Engineer: The target is the putative prophage CPS-53 integrase from Vibrio ruber.

Target sequence: MMDYYQRLALLLTIFGARTQEVRLSTWDEWDFTSRRWTVPKQNSKTGEIIVRPIPQDVIPYLQTIKQETEKTGYVLGGIKASSSVSNRGRSFWKTLGHQSLWTFHDLRRTMATRMNDLRVPPHVVDHLLGHAIGGVSGVYNRSQYIPEKEEALEKWLDYLKIREFLLSDGIISD

Starting minibinder: SKKSPAVRFALSLLKIAKENANKNTEETLREAKAHLDLILINFPGMPEIKREKLKKLFKEFDKTEKEEYDKYFKEVEDILN

Modelled complex:
């Protein structure tokens, strides 16, 4: 399996992001000091920025990727066309042996459901996933709910038991 | 042997897959398959013998009925452990 698709899948799982948000992401969007990832309007499906906190335990994984891809400017090392990602995704799924295809949207749906089970408020889930926000909040409400989003992502990473995996340089599966 | 962080992460994905499979709708079955596949995607250091066993077993998920899910997911768990 290619590192591109493994990294894409893991970042989508961690953040509940859309494929285009990660596929088009540049390192300019990531602030490791403030631990914020800002999806710009042009990469957002709704045309609104999406600010996501970066959990502390994800930072070393991102730094590892950056060491390899920083010179390209892109998180994943290059932009693959949307149709190319879709086509390689179908071939990839068939290599795994399934007749029925799933999409990366299926991961976002599961995350939303599990966050509800973990008692994350629905508006925080909507903001994390980058759903359209009704009313005047998109124009005048500049709150990004960062503390609530951070708590939500920490619960999600705990649920996944992913932190030690992300931090492990020397632990190899048997 | 002691469970590694990769195994613990894989087992959490398996738990999610089983929960979705038990809901038994077209949508949640796709979500279950997604999480089974994430085990293979996010476990690059998996021994090839285990990888091939899981790959064969995951091919059979579409043919596995709900009444057999307890046995199916237990078999996957045993391979991961």
């Amino acid at each position: 399996m290619m590192d591109y698709y493994q990294r894409l899948a893991l970042l989508l799982t961690i953040f509940g992001a859309r494929t285009q948000e990660v596929r088009l992401s540049t390192w300019d969007e990531w602030d490791f000091t403030s631990r914020r990832w800002t999806v710009p309007k042009q990469n957002s499906k709704t045309g609104e920025i999406i600010v996501r906190p970066i959990p502390q335990d994800v930072i070393p994984y991102l730094q590892t990727i950056k060491q390899e891809t920083e010179k390209t400017g892109y998180v994943l090392g290059g932009i693959k066309a949307s149709s190319s990602v879709s086509n390689r995704g179908r071939s990839f799924w068939k290599t795994l042996g399934h007749q029925s295809l799933w999409t990366f949207h299926d991961l976002r749906r599961t995350m939303a459901t599990r966050m509800n089970d973990l008692r994350v408020p629905p508006h925080v889930v909507d903001h994390l996933l980058g759903h359209a926000i009704g009313g005047v909040s998109g124009v005048y409400n500049r709150s990004q709910y960062i503390p609530e989003k951070e708590e939500a992502l920490e619960k999600w990473l705990d649920y996944l038991k992913i932190r030690e995996f992300l931090l492990s340089d020397g632990i190899i599966s048997d | 042997s002691k469970k590694s962080p990769a195994v613990r992460f894989a087992l959490s994905l398996l738990k999610i897959a089983k929960e979705n499979a038990n809901k038994n709708t077209e949508e949640t079955l796709r979500e279950a398959k997604a999480h089974l596949d994430l085990i293979l995607i996010n476990f690059p250091g998996m021994p090839e013998i285990k990888r091939e066993k899981l790959k064969k077993l995951f091919k059979e998920f579409d043919k596995t009925e709900k009444e057999e899910y307890d046995k199916y997911f237990k078999e996957v768990e045993d391979i991961l452990n």

Analyst: All structures and outcomes here are a model's predictions, plausible but unmeasured.

Engineer: What is the net effect on binding of the binder replacements p.Phe9Leu, p.Lys23Asn, p.Gly45Tyr and p.Asp62Ser?

Analyst: Essentially none is predicted. Leu9 still meets the target's Ile162 and Phe165 but loses Leu10 and Leu160, so a smaller hydrophobe seems tolerable. The other new residues make no lasting contact. The starting design remains the parent sequence, the one each step builds on.

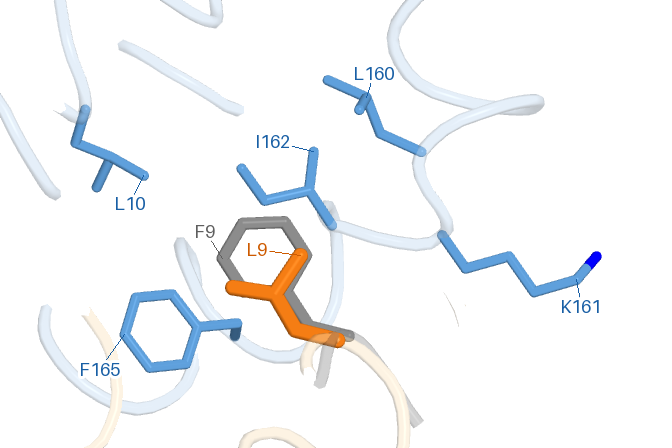
Binder p.Phe9Leu beside target Leu10, Leu160, Ile162 and Phe165, with the old side chain gray, the new orange and target residues blue. Throughout, dashed lines are the polar contacts of just the one model drawn; only those that persist from model to model count as bonds in the text.

Engineer: Evaluate p.Ser12Tyr, p.Asn20Glu, p.Asn42Leu and p.Met46Tyr: better, worse or equivalent?

Analyst: A much worse binder, as modelled. On helix 1, Ser12's hydrogen bond to the target's Leu160 backbone gives way to one from Tyr12 to Tyr159. Binder positions 19 and 20 lose their bonds to target Arg114, Tyr159 and Thr110. Leu42's new hydrophobic contacts apparently cannot compensate.

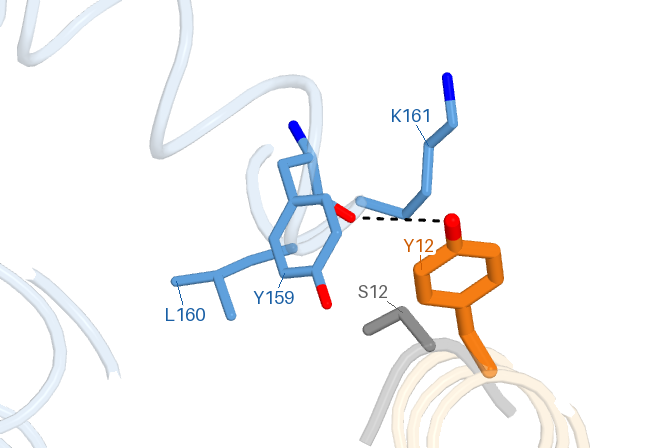
Binder p.Ser12Tyr beside target Tyr159, Leu160 and Lys161.

Engineer: Is the p.Pro5Phe, p.Asn20Asp variant tighter or looser than the parent sequence?

Analyst: Far looser by prediction, with no reliable placement. The parent's Pro5 rests against target Glu164 and Phe165, and its Asn20 bonds to Thr110. Either loss could matter.

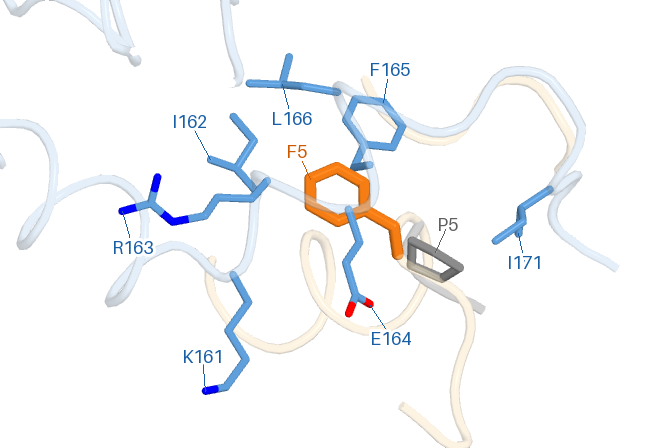
Binder p.Pro5Phe, overlaid on the parent's pose, near target Glu164 and Phe165.

Engineer: What do p.Glu31Gln and p.Asp37Met do to binding overall?

Analyst: No net effect is expected. On helix 2, Gln31 keeps the hydrogen bond to target Thr110. Met37 gives up bonds to target His98 and Trp102 but lies against Phe92, Leu96 and Trp102, perhaps an even trade of polar for hydrophobic contact.

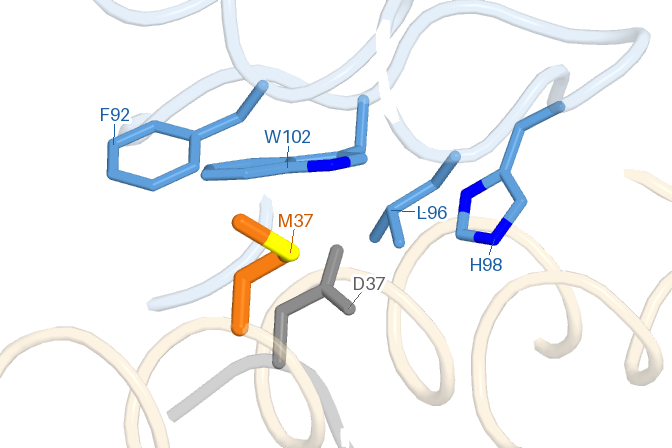
Binder p.Asp37Met among target Phe92, Leu96, His98 and Trp102.

Engineer: How do you rate p.Ile41Val with p.Phe43Leu?

Analyst: Much worse, the model predicts. The shorter Val41 keeps target Phe92 but loses Gln6, while Leu43, in the loop, gains Phe165. Farther away, binder Glu27 and Glu31 lose target Arg109, which these local changes don't readily explain.

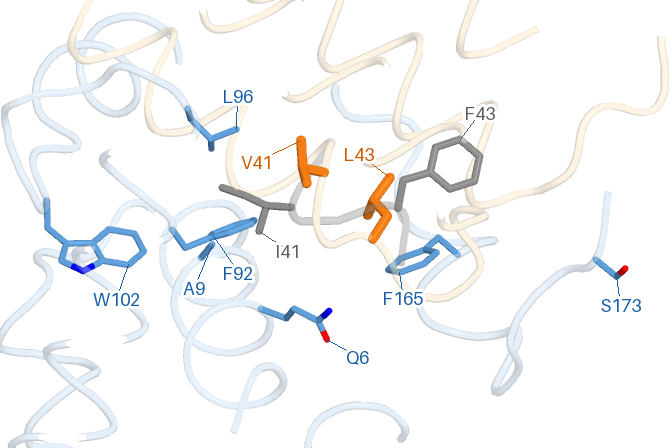
Binder p.Ile41Val and p.Phe43Leu near target Gln6, Phe92 and Phe165.

Engineer: Tighter or looser with p.Glu19Ala and p.Glu31Asp?

Analyst: Neither; predicted affinity roughly matches the parent's. Ala19 forfeits the salt bridge to target Arg114 and the bond to Tyr159, so these look dispensable here. Asp31 forms a salt bridge with target Arg109 but sits near the like-charged Asp106.

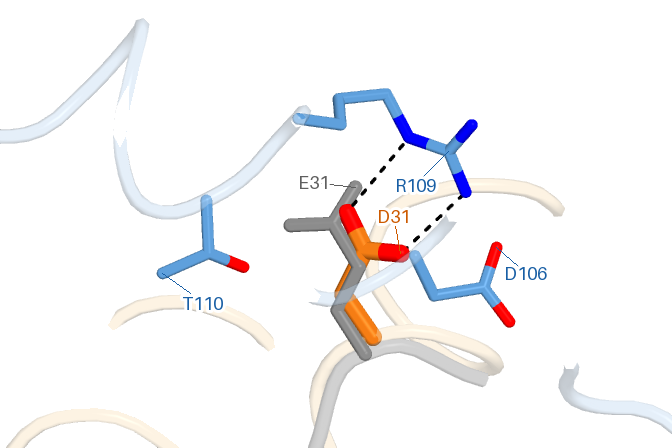
Binder p.Glu31Asp beside target Asp106, Arg109 and Thr110.

Engineer: What is the net result of p.Glu27Tyr and p.Glu31Lys?

Analyst: A large predicted loss in binding. Tyr27 still touches target Arg109 but cannot form the salt bridge, and Lys31 brings positive charge beside that arginine, probably unfavorably. Binder positions 20 and 31 also stop bonding to target Thr110.

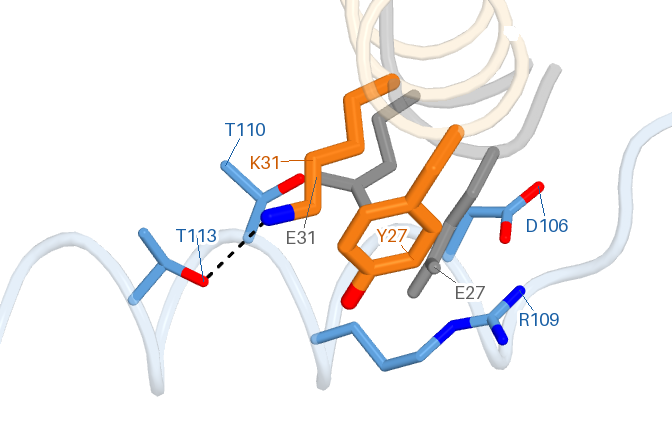
Binder p.Glu27Tyr and p.Glu31Lys beside target Asp106, Arg109 and Thr110.

Engineer: Evaluate p.Pro5Ala with p.Lys33His.

Analyst: A far worse binder in the model, with no dependable pose. The parent's Lys33 lies along target His98 and bonds to Ser100, a reach histidine may lack. Pro5 has now been replaced in both poorly placed variants, though never alone.

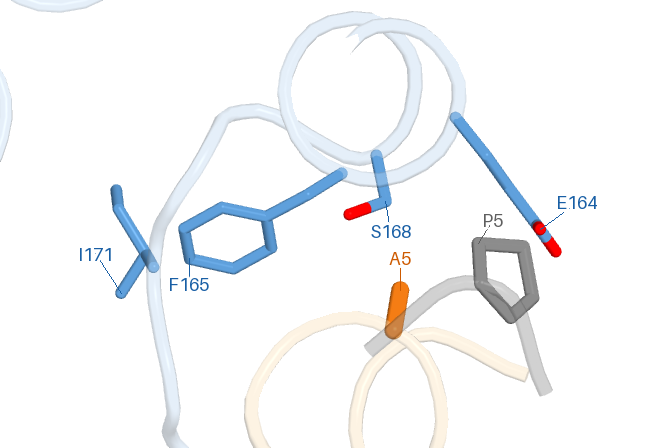
Binder p.Pro5Ala near target Glu164 and Phe165.

Engineer: Do p.Ser12Val and p.Ala34Tyr tighten or loosen binding?

Analyst: They are predicted to loosen it greatly. Val12 has no hydroxyl for the target's Leu160 backbone. Tyr34 adds target Leu107 to alanine's Trp102 contact, but binder His35 loses Leu107, suggesting crowding.

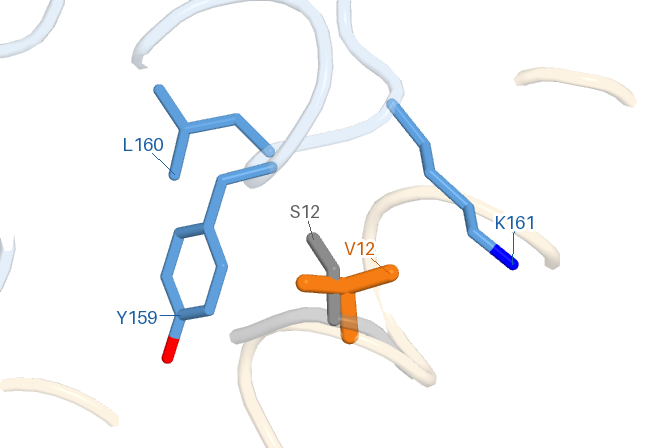
Binder p.Ser12Val beside target Tyr159, Leu160 and Lys161.

Engineer: And the net effect of p.Phe9Asn with p.Lys55Glu?

Analyst: A large computed loss, leaving the pose uncertain. Polar asparagine probably suits Phe9's hydrophobic patch on the target much less than leucine does. Glu55, on helix 3, also reverses the charge of a residue touching target Leu96.

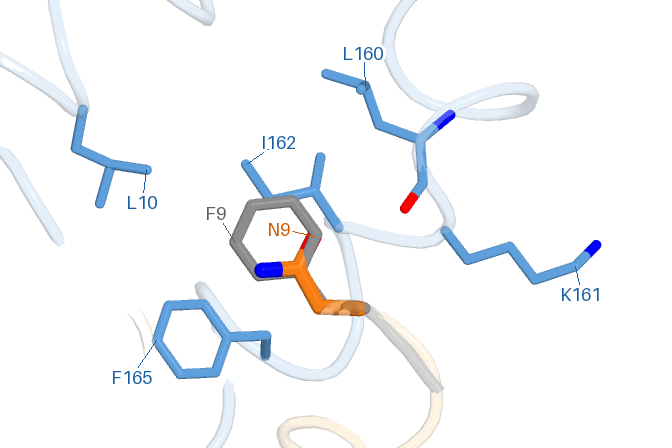
Binder p.Phe9Asn, overlaid on the parent's pose, near target Leu10, Leu160, Ile162 and Phe165.

Engineer: Better, worse or equivalent: p.Arg8Val, p.Glu31Gln, p.His35Tyr and p.Met46Phe?

Analyst: A better binder, as predicted, and the new parent sequence. Val8 trades a salt bridge with target Glu164 for contact with Lys161. Gln31 keeps only target Asp106, now without a like charge. Tyr35 covers target Leu107 and Thr110 as histidine does, with a larger ring. Phe46 makes no lasting contact, but binder Phe43 gains target Phe165. No single replacement can take the credit.

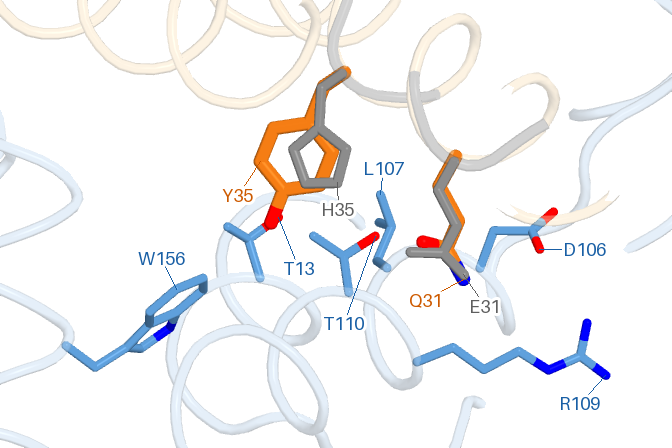
Binder p.Glu31Gln and p.His35Tyr near target Asp106, Leu107 and Thr110.

Engineer: Against that parent, is p.Asn20Gln with p.Arg30Phe tighter or looser?

Analyst: Neither, in the prediction. Gln20 preserves the bond Asn20 now makes to target Arg114. Phe30 loses the salt bridge to target Asp106 but spreads across Ser100, Leu101 and Trp102, which may compensate.

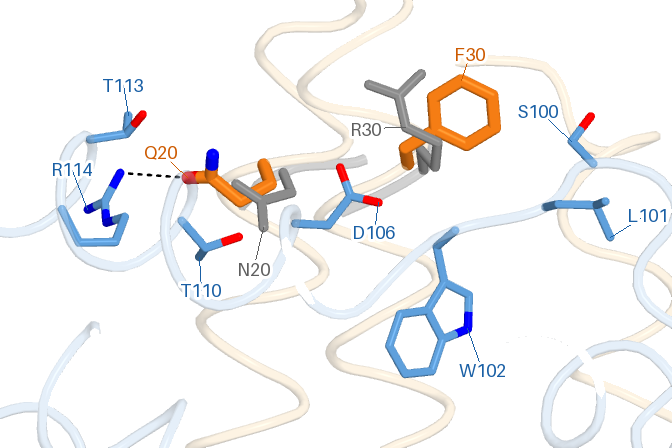
Binder p.Asn20Gln and p.Arg30Phe near target Leu101, Trp102, Asp106 and Arg114.

Engineer: What is the combined effect of p.Ser12Leu, p.Leu40Glu, p.Phe43Asn and p.Phe58Asn?

Analyst: A large expected loss, without a trustworthy pose. Leucine cannot reproduce Ser12's bonds to the target's Tyr159 and Leu160 backbone. Positions 40 and 43 turn polar where the parent meets the target's hydrophobic Leu96 and Phe165. Any of these could contribute.

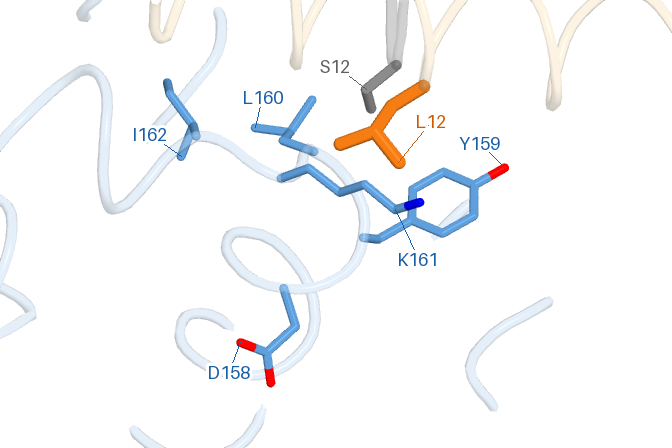
Binder p.Ser12Leu, overlaid on the parent's pose, near target Tyr159, Leu160 and Lys161.

Engineer: How does p.Glu19Lys with p.Ala34Glu rate?

Analyst: Much worse as modelled, and not reliably placed. Lys19 would face target Arg114 with a like charge, plausibly harsher than alanine's neutrality. Glu34 would put bulk and charge against target Trp102.

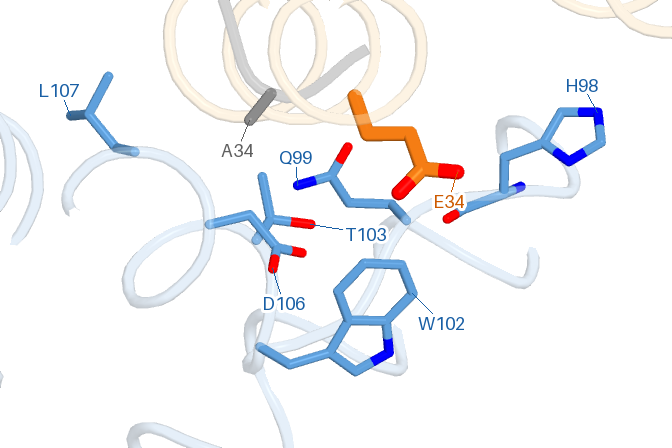
Binder p.Ala34Glu near target Trp102, Asp106 and Leu107.

Engineer: Tighter or looser with p.Asn42Ile and p.Lys55Val?

Analyst: Tighter by prediction, so this becomes the parent sequence. Asn42 only grazes the target, whereas Ile42 settles against Leu10 and Phe165 and bonds through its backbone to Gln6. Val55 keeps target Leu96, and binder Phe46 now reaches target Phe165. Hydrophobic contact may help, though Leu42 appears in step 2's much poorer variant, so the accompanying replacements seem to matter.

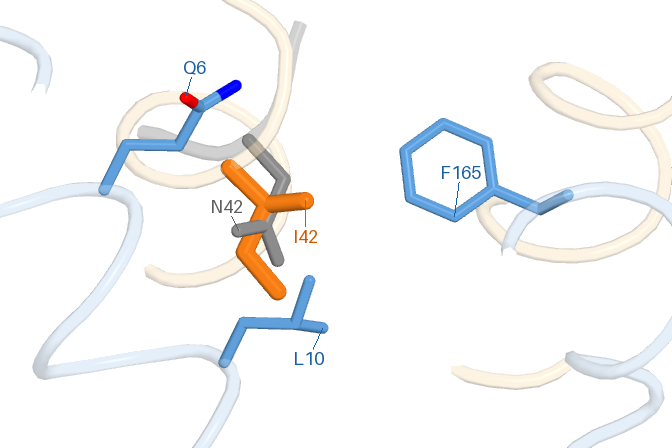
Binder p.Asn42Ile beside target Gln6, Leu10 and Phe165.

Engineer: What is the net effect of p.Tyr35Arg and p.Leu57Lys?

Analyst: A predicted loss in binding. Arg35 keeps target Leu107 and Thr110 and adds a bond to Leu107's backbone, while position 57 stays off the interface. Binder Phe46 loses target Phe165, and binder Arg30 nears the like-charged target Arg109, but the cause is unclear.

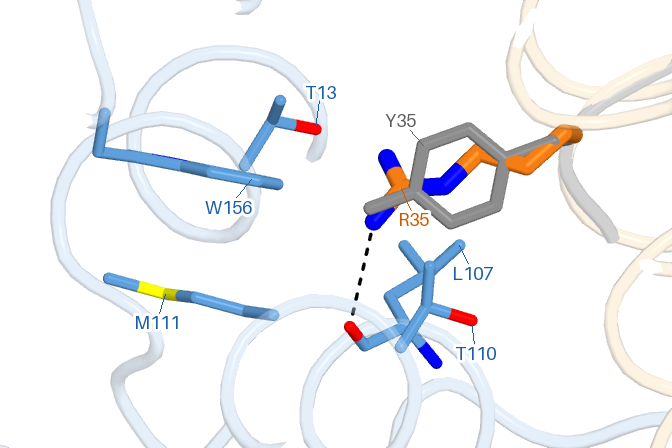
Binder p.Tyr35Arg beside target Leu107 and Thr110.

Engineer: Evaluate p.Ile16Leu, p.Gln31His, p.Leu38Ser and p.Lys59Gln.

Analyst: A worse binder, the model suggests. Leu16 adds target Trp156, His31 adds Arg109, and Gln59 bonds to Thr95's backbone. However, Ser38 largely gives up leucine's contact with target Thr13 and Leu107, and binder Ile42 loses target Phe165. Those hydrophobic losses may outweigh the gains.

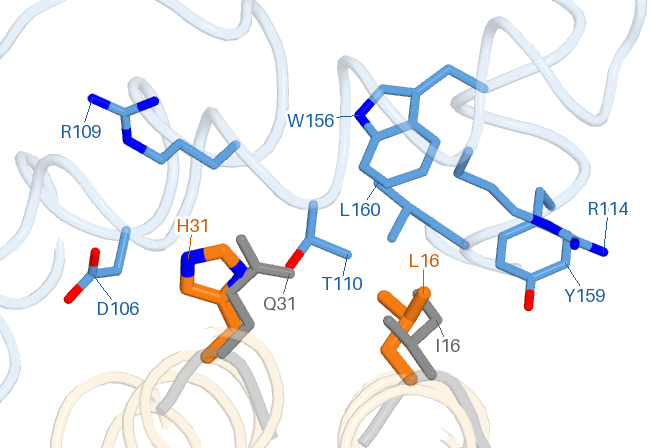
Binder p.Ile16Leu and p.Gln31His near target Asp106, Arg109, Trp156 and Tyr159.

Engineer: Which design is best overall?

Analyst: The one from step 15, carrying p.Arg8Val, p.Glu31Gln, p.His35Tyr, p.Asn42Ile, p.Met46Phe and p.Lys55Val. It is predicted to bind better than the start, with a confidently modelled interface.

Final sequence: SKKSPAVVFALSLLKIAKENANKNTEETLRQAKAYLDLILIIFPGFPEIKREKLVKLFKEFDKTEKEEYDKYFKEVEDILN

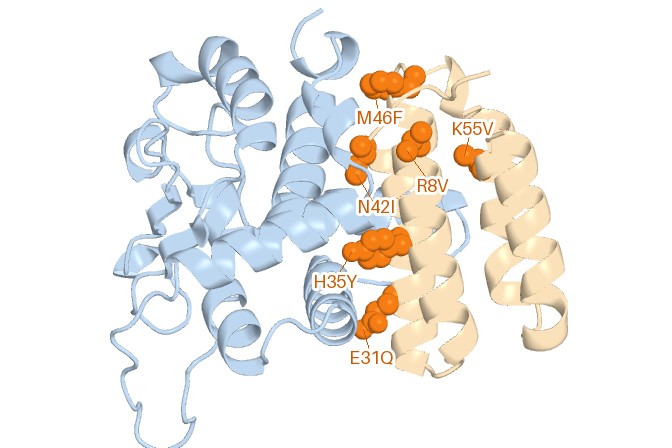
The final complex, with the target pale blue, the binder pale orange and side chains differing from the start as orange spheres.

Engineer: What does this target want from a binder?

Analyst: Replacements always come in groups, so each preference is an inference. The predictions favor hydrophobic cover around target Leu10 and Phe165, from binder Pro5, Phe9 or Leu9, Ile42, Phe43 and Phe46. They also favor Tyr35 and Leu38 against target Leu107, and Leu40, Ile41 and Val55 around target Phe92 and Leu96.

Small residues seem to suit binder positions 12 and 34: serine for the target's backbone, alanine against its Trp102. The favored polar set includes binder Glu27 for target Arg109, Lys33 for Ser100, and a neutral amide at 20 for Thr110 and Arg114. Binder positions 30 and 37 tolerate polar or hydrophobic side chains.

The predictions argue against enlarging binder positions 12 or 34, making the hydrophobic contacts polar, placing an acid at 20, or putting lysine at 19 or 31, opposite the target's arginines.